# Mutating a nanobody against a YdhG-like domain-containing protein

A lysine reaches out from a helix of the target, a YdhG-like domain-containing protein, and hydrogen-bonds to the backbone of a nanobody's CDR3 loop. We start from this complex and compare each variant of the nanobody with the running best. All structures and binding outcomes here are computational estimates, and none has been measured.

Target sequence: MNVEFKTVEAYIASFPIEVQPILLQVRKTILQHAHEATEGIAYGMPAYKLKGKPLVYFGGFQKHIGFYATPTGHSKFEAELASYKQGKGSVQFPLKHPIPYELIGKIVDFRVSETLEKFK

Starting nanobody: EVQLVESGGGVVQPGGSLRLSCAASGFTISSYFMYWYRQAAGIERELIASISPAGKTSYVDSVKGRFTISRDNSENTMYLQMNSLRAEDTGLYYCATYPLDVPTGGLVWGQGTLVTVSS

Predicted starting complex, target first:
């Protein structure tokens, strides 16, 4: 069934109960590190914009969290992300293991700095 | 300050019912995901039920069809109606929330209320 979510809370509520706290913590981490970002839904998942520009995205999947911070965000943290499965501008954090919230926060900090520098 | 206070626990026979309450202060419960957890002696806390800001409920398989989570927004209180109780339901029951505004990460917990199911 194709489901369109209007809010991040509705998106998170659609997940199994044991996954919801994990997704809530990812959301909280992003918002704590990107205070001025706007939250919404894009590509069917939680999306964050700063100064009208895409910042980061995350999504829940059957066995992992997908985190998307653009190619530059992922290349900056290549060493820290080396053990994770990655795609083009994306990384997978398995639900079986602790989610690296501190690393997510550092990546968001970098993306915020990178985005703001473009407006200097 | 965010606070959660559980009540309504007690001793009940197998097959019986109890209704737990979670009184919240310092925030509006309808703005956050609210959870019930339980903890049997010597075991880690187990997530059992949730209610979303929009009112969508979710349950683990072990309590589906027997437990019902609900809330009364005018009283800022969440409830857990527990029916068809079994001995394995014995434990401390906690309500919890995930408030976005708390600077420390993780869930905020109440003190727990004890449920004992014994024949």
């Amino acid at each position: 069934m194709n489901v369109e979510f209007k809010t991040v809370e509705a998106y998170i509520a659609s997940f199994p109960i044991e996954v919801q706290p994990i997704l809530l913590q990812v959301r909280k981490t992003i918002l704590q590190h990107a205070h001025e970002a706007t939250e919404g839904i894009a590509y069917g998942m939680p999306a964050y914009k700063l100064k009208g520009k895409p910042l980061v995205y995350f999504g829940g999947f059957q066995k992992h969290i997908g985190f998307y911070a653009t190619p530059t965000g992922h290349s900056k943290f290549e060493a820290e992300l080396a053990s994770y499965k990655q795609g083009k501008g994306s990384v997978q954090f398995p639900l079986k293991h602790p989610i690296p919230y501190e690393l997510i926060g550092k990546i968001v900090d970098f993306r915020v700095s990178e985005t703001l520098e473009k407006f200097k | 300050e965010v606070q959660l206070v559980e009540s309504g626990g007690g001793v009940v026979q197998p097959g019986g019912s109890l209704r737990l309450s979670c009184a919240a202060s310092g925030f509006t419960i309808s703005s956050y995901f609210m959870y019930w957890y339980r903890q049997a002696a010597g075991i880690e806390r187990e997530l059992i039920a949730s209610i979303s800001p929009a009112g969508k409920t979710s349950y683990v398989d072990s309590v589906k069809g027997r437990f019902t989570i609900s809330r009364d927004n005018s009283e800022n209180t969440m409830y857990l109606q527990m029916n068809s109780l079994r001995a394995e339901d014995t434990g401390l029951y906690y309500c919890a929330t995930y408030p976005l505004d708390v600077p420390t990460g993780g869930l905020v917990w109440g003190q727990g209320t004890l449920v004992t199911v014994s024949s």

Numbering runs sequentially along each chain and follows no antibody scheme. The lysine is target K28. Nearby, the binder's CDR1, CDR2 and framework cover a patch that includes target I17, Q20, P21 and L24.

## Variant 1: K56I

Binder K56, in CDR2, rests against target A13. If K56I is introduced, the predicted verdict is impaired binding.

No reliable pose emerges, so the cause is uncertain. A rigid, branched hydrophobe may suit this spot less well than flexible, charged lysine.

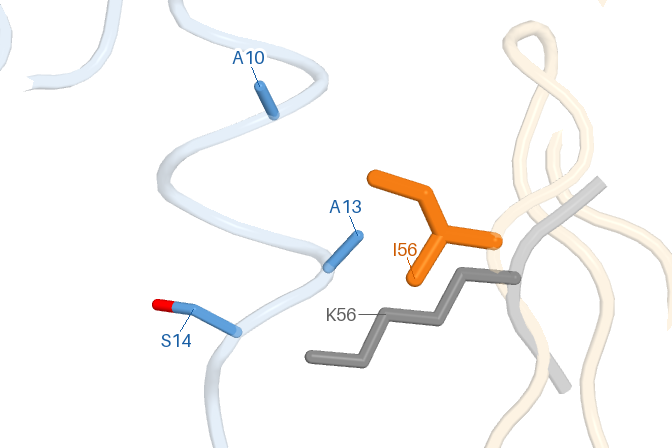
K56I near target A10, A13 and S14, with the old side chain in gray, the new one in orange and target residues in blue. Dashes in these pictures mark polar contacts in a single prediction; only those that persist from model to model count as bonds in the text.

## Variant 2: S50V

Binder S50, in CDR2, touches target I17 and hydrogen-bonds to Q20. As a result of S50V, predicted affinity decreases.

The complex cannot be modelled with confidence. Valine removes the hydroxyl and adds bulk, and either change could be responsible.

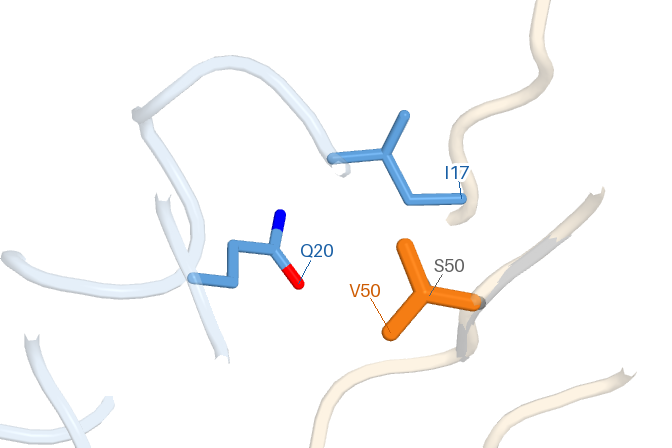
S50V laid onto the earlier pose, beside target I17 and Q20.

## Variant 3: P53S, A54E and Y98F

Binder P53 contacts target E9, which A54 only grazes. In CDR3, Y98 lies against target L24 and Q25 and hydrogen-bonds to the latter. Set against the running best, the combination is computed to be worse.

Its pose is uncertain. Repulsion between the new glutamate and target E9 is plausible, but no mutation can be singled out.

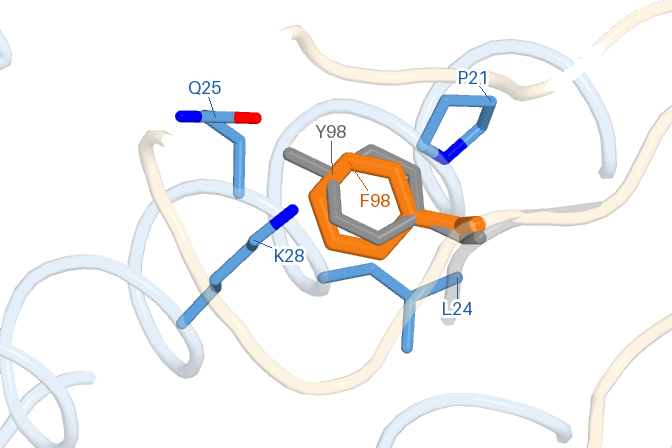
Y98F laid onto the earlier pose, with target P21, L24, Q25 and K28.

## Variant 4: Y98D

Here binder Y98 changes alone, giving up the ring that covers target L24 and Q25. Y98D is expected to leave the binder holding the target less tightly.

There is no dependable structure to inspect, but a short, charged aspartate is probably a poor partner for nonpolar leucine.

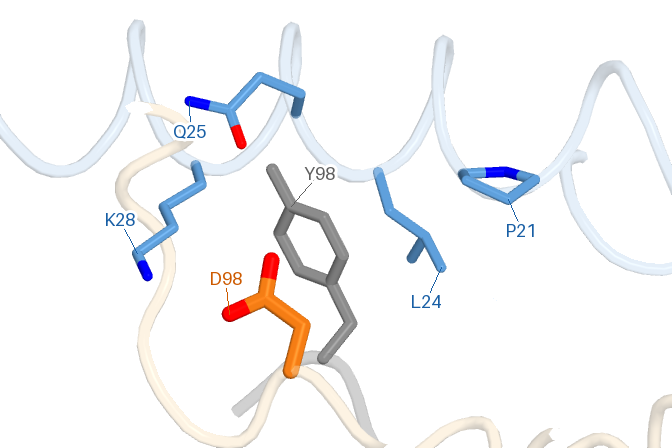
Y98D laid onto the earlier pose, facing target P21, L24, Q25 and K28.

## Variant 5: G105F

Binder G105 only brushes target Q25 and K28. Placing G105F within CDR3 is predicted to favor binding, and the mutation is carried forward.

The new ring settles against target Q25 and Y101. It likely helps by burying surface that glycine, with no side chain, cannot reach.

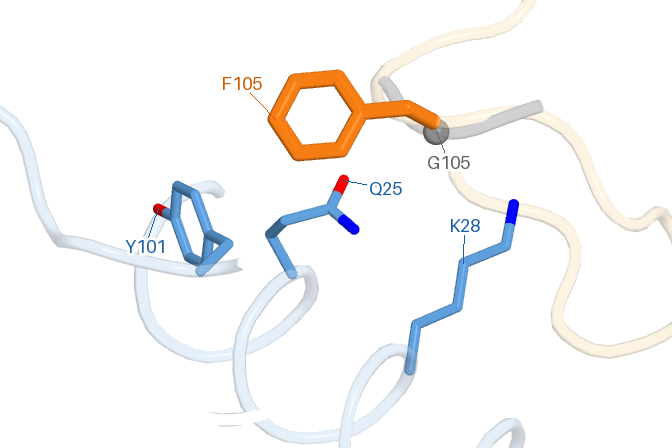
G105F with target Q25, K28 and Y101.

## Variant 6: G106I

The binder's next glycine, G106, hydrogen-bonds through its backbone to target Q25. With G106I, the binder is a much weaker predicted hit than the running best.

No convincing pose is found. The backbone bond may depend on a close approach or a loop shape that isoleucine cannot accommodate.

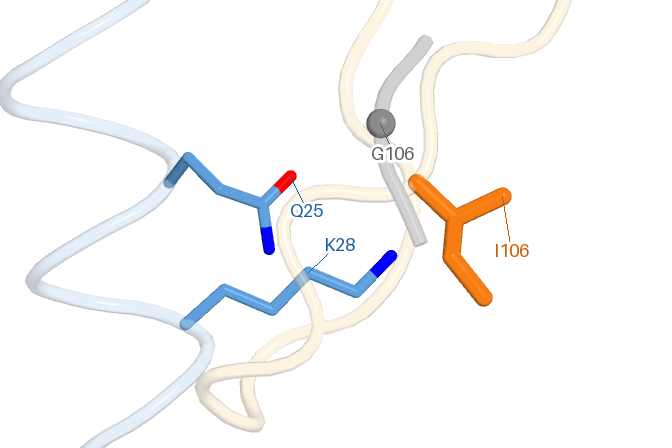
G106I laid onto the earlier pose, near target Q25 and K28.

## Variant 7: Y98L

In the running best, binder Y98 contacts target P21, L24 and Q25 and hydrogen-bonds to the P21 backbone. If Y98L is introduced, the prediction is a large improvement, so it joins G105F in the running best.

Leucine gives up the hydrogen bond and nestles against target L24, Q25 and K28. A compact aliphatic group seems to fit this helix face better than a ring.

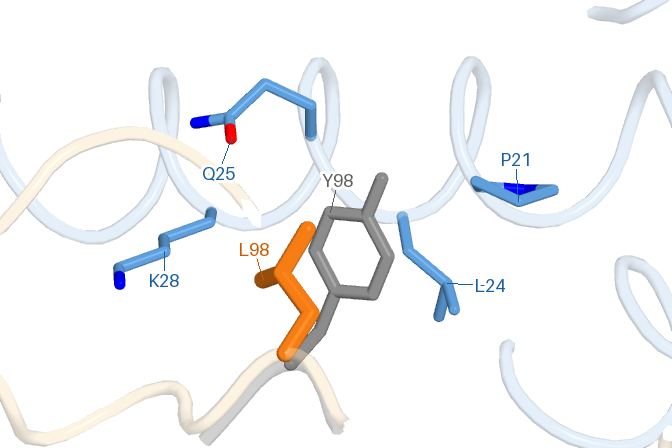
Y98L against target P21, L24, Q25 and K28.

## Variant 8: T104W

Binder T104 uses its backbone to hydrogen-bond to target K28. As a result of T104W, computed affinity falls sharply.

That bond survives, and binder V102 gains a backbone hydrogen bond to target Q32. The contacts do not explain the loss.

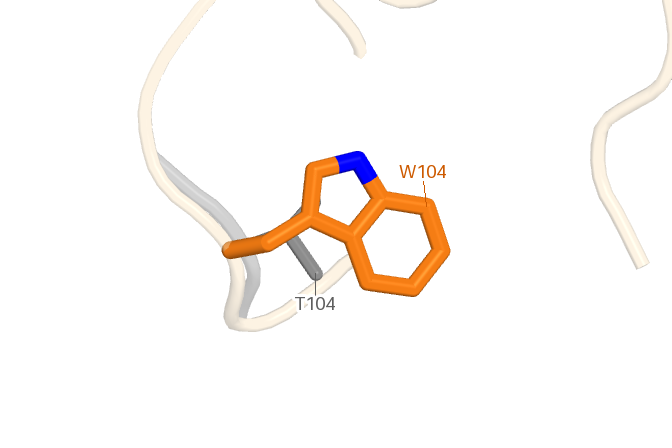
T104W, with no target residue close enough to be drawn.

## Variant 9: L98H

Binder L98 sits against target L24, Q25 and K28. Compared with the running best, L98H is predicted to bind far worse.

The variant has no trustworthy pose. Histidine's flat, polar ring probably cannot reproduce leucine's nonpolar fit.

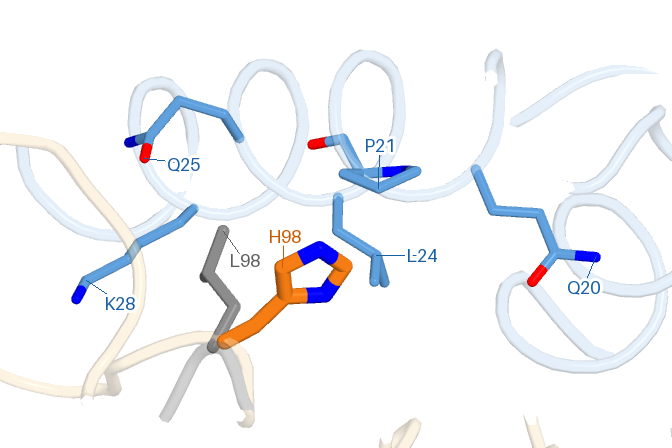
L98H laid onto the earlier pose, among target Q20, P21, L24, Q25 and K28.

## Variant 10: F33K

Binder F33, in CDR1, is surrounded by target E9, I12, A13, Q20 and L24. F33K is expected to leave the binder attached much less tightly.

No clear binding mode emerges. Lysine could in principle pair with target E9, but that seems a poor exchange for a ring covering hydrophobic I12 and L24.

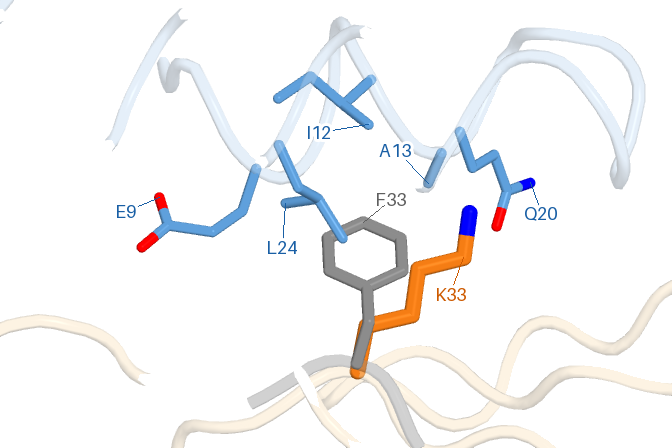
F33K laid onto the earlier pose, amid target E9, I12, A13, Q20 and L24.

## Variant 11: L98W

Tryptophan now replaces the binder leucine that meets target L24, Q25 and K28. In this part of the interface, L98W is predicted to strongly disfavor binding.

The binder's placement is uncertain. The double ring is presumably too large, suggesting that shape matters here alongside hydrophobicity.

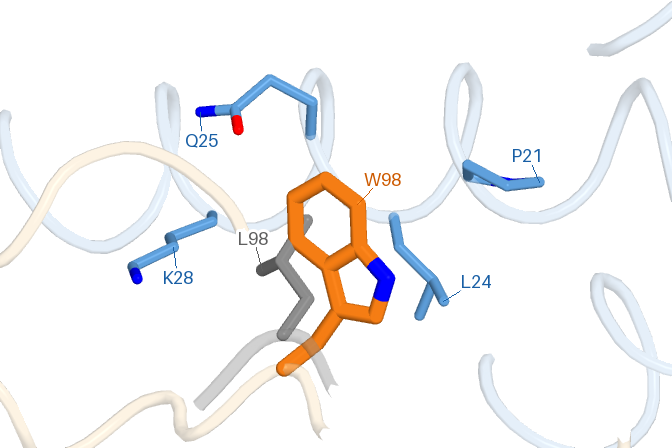
L98W beside target P21, L24, Q25 and K28.

## Variant 12: Y35N, S50A and S58R

Binder Y35, in CDR1, contacts target Q20, P21 and L24. Both Y35 and S50 hydrogen-bond to Q20, while binder S50 and S58 touch target I17. The binder with these mutations is a far weaker predicted hit than the running best.

Its pose is unresolved. Changing the polar partners of Q20 together may be costly, though the individual effects cannot be separated.

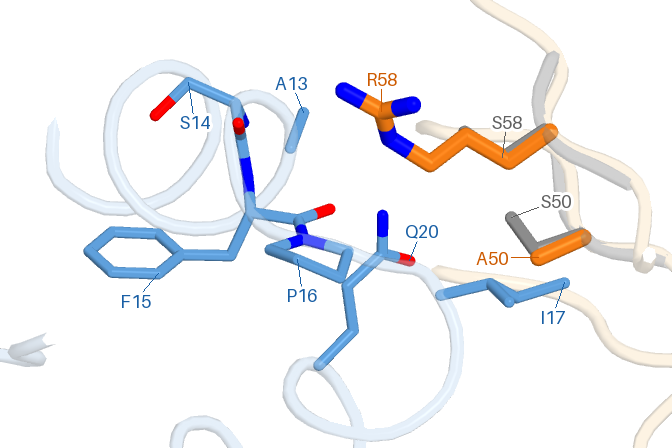
S58R and S50A laid onto the earlier pose, with target A13 through I17 and Q20.

## Variant 13: S50G, T104V and G106A

Binder S50 meets target I17 and Q20, while the backbones of T104 and G106 bond to target K28 and Q25, respectively. If all three mutations are introduced, the computed verdict is severe impairment.

Each mutated position loses its hydrogen bond, and binder F33 loses contact with target Q20. Elsewhere, binder Y35 reaches target I17, and binder S58 and V102 gain bonds to target Q20 and Q32, respectively. These gains apparently fail to compensate.

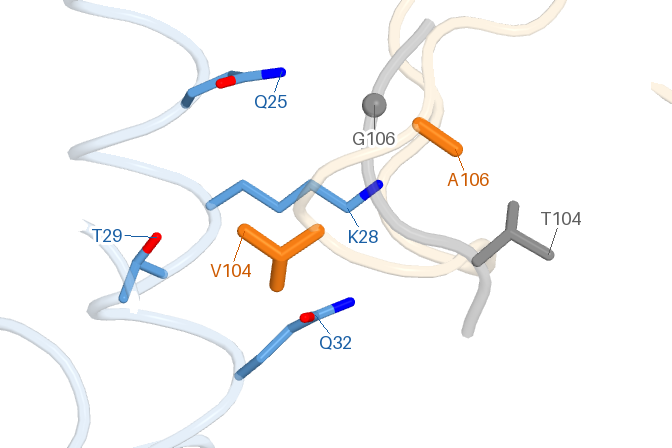
T104V and G106A near target Q25, K28, T29 and Q32, with the old binder laid onto the new pose.

## Variant 14: T104P

Proline replaces binder T104, whose main chain bonds to target K28. As a result, predicted affinity drops steeply.

No pose is well supported. Proline restricts backbone angles and may bend CDR3 away from the lysine.

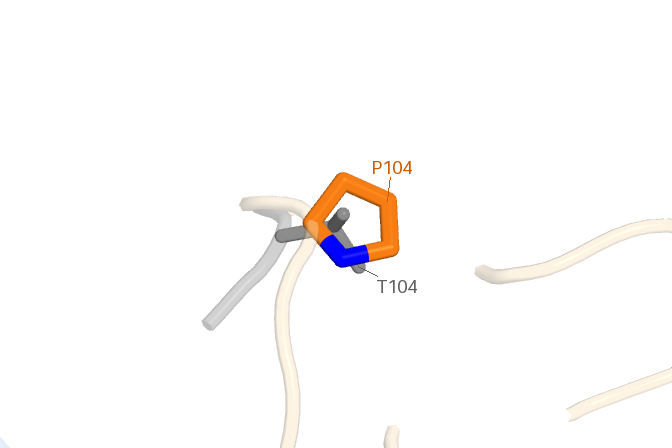
T104P, with no target residue near enough to show.

## Variant 15: S50N

This mutation keeps a polar group where binder S50 touches target I17 and bonds to Q20. Measured against the running best only by computation, S50N comes out far worse.

Asparagine retains those interactions, but binder Y35 no longer packs against target Q20. The larger side chain may crowd its neighbor, although this small change hardly explains so large a loss.

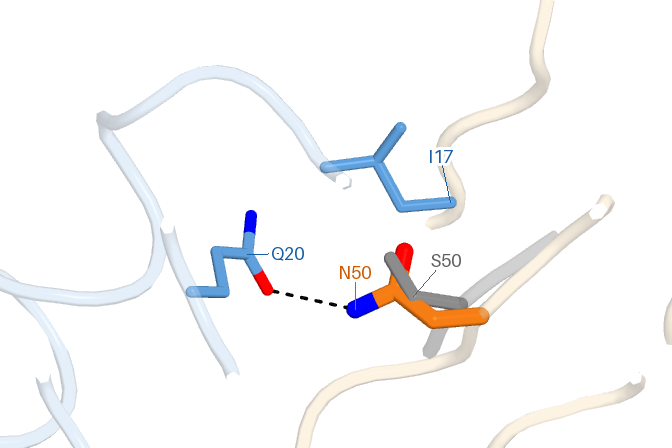
S50N with target I17 and Q20.

## Variant 16: S52A, S58K and L98I

Binder S52 skims target A13, S58 touches target I17, and L98 contacts target L24, Q25 and K28. Together, the mutations are expected to leave the binder gripping more tightly, and all three are carried forward.

A52 remains marginal. K58 lies along target F15 and I17 and hydrogen-bonds to the backbones of S14 and F15. I98 contacts target P21 and L24, while binder K56 loses a bond to the target A13 backbone. Lysine's long reach may drive the gain, but no variant isolates it.

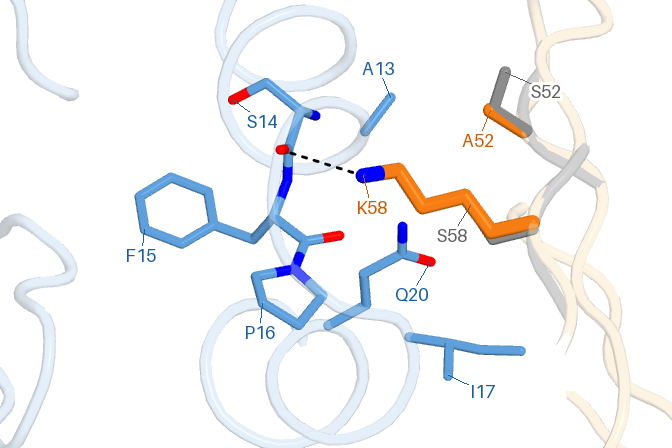
S58K and S52A alongside target A13 through I17 and Q20.

## Variant 17: T104P

In the updated running best, binder T104 still makes its backbone bond to target K28. T104P in this setting is predicted to strongly disfavor binding.

Again no reliable pose results, consistent with a local constraint on the loop that the other mutations do not relieve.

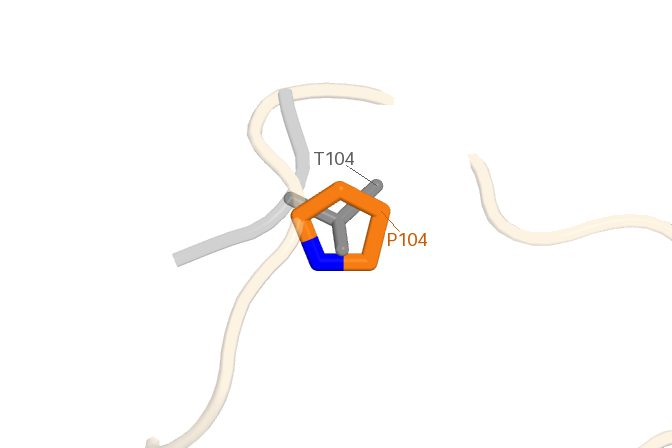
T104P in the updated binder, with no target residue within drawing range.

## Variant 18: Y35H, L100H and F105I

Binder Y35 bonds to target Q20 and also covers P21 and L24. Binder L100 leans on target K28, and F105 on target Q25 and Y101. With all three replaced, the binder is a much weaker predicted hit than the running best.

The new contacts cannot be assigned confidently. Reduced nonpolar packing is a reasonable guess, without blaming any one mutation.

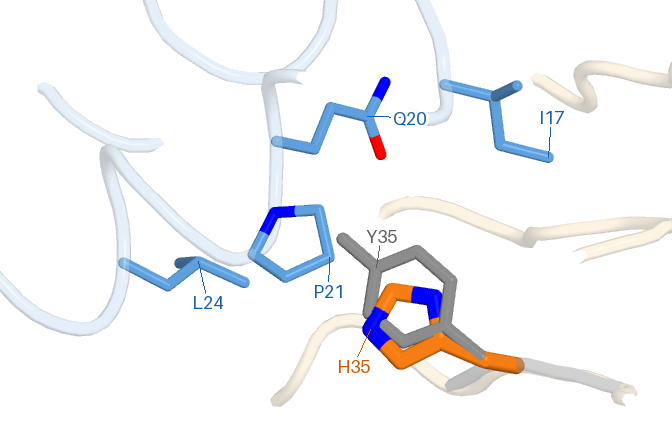
Y35H laid onto the earlier pose, near target I17, Q20, P21 and L24.

## Variant 19: G106S

A small side chain is added at binder G106, whose backbone bonds to target Q25. If G106S is introduced, binding is predicted to suffer greatly.

Serine loses the bond and binder F105 comes away from Q25, although binder I98 gains contact with Q25 and V102 bonds to target Q32. As with isoleucine, the loop seems to need glycine's size or flexibility.

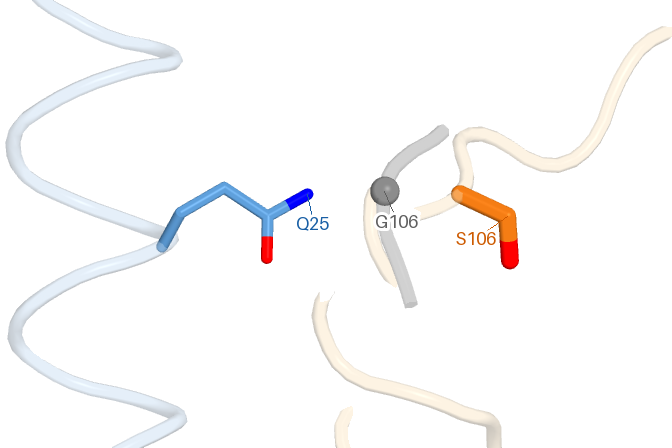
G106S beside target Q25.

## The final design and what the target wants

The overall best is variant 16, which differs from the start by S52A, S58K, Y98I and G105F. It has a confidently modelled interface and is predicted to bind far better than the starting nanobody.

Final sequence: EVQLVESGGGVVQPGGSLRLSCAASGFTISSYFMYWYRQAAGIERELIASIAPAGKTKYVDSVKGRFTISRDNSENTMYLQMNSLRAEDTGLYYCATIPLDVPTFGLVWGQGTLVTVSS

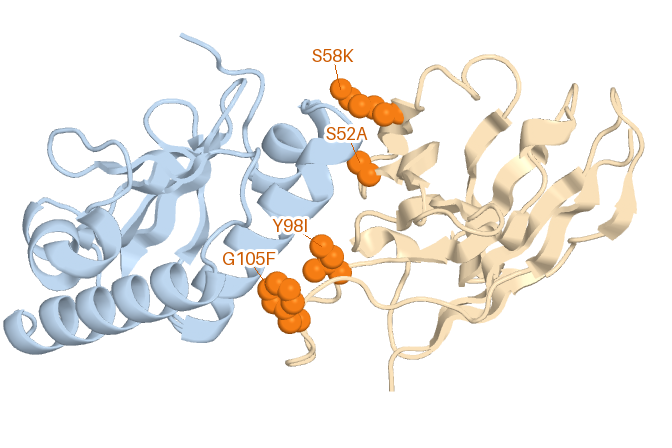
The final complex, with the target in pale blue, the binder in pale orange and side chains that differ from the start as orange spheres.

The predictions favor nonpolar cover for the target's helices: phenylalanine at binder position 33 over target I12 and L24, leucine or isoleucine at 98 against L24, and phenylalanine at 105 reaching target Q25 and Y101. Around target Q20, they favor keeping binder Y35 and the small hydroxyl of S50. Lysine at binder position 58 can reach the target backbone at S14 and F15, though the evidence for both K58 and Y35 comes from combined mutations.

Target Q25 and K28 are engaged by the CDR3 backbone, where the predictions favor retaining binder T104 and G106. They argue against proline or tryptophan at 104, a side chain at 106, extra bulk at 50, lysine at 33, isoleucine at 56, and acidic or aromatic residues at 98.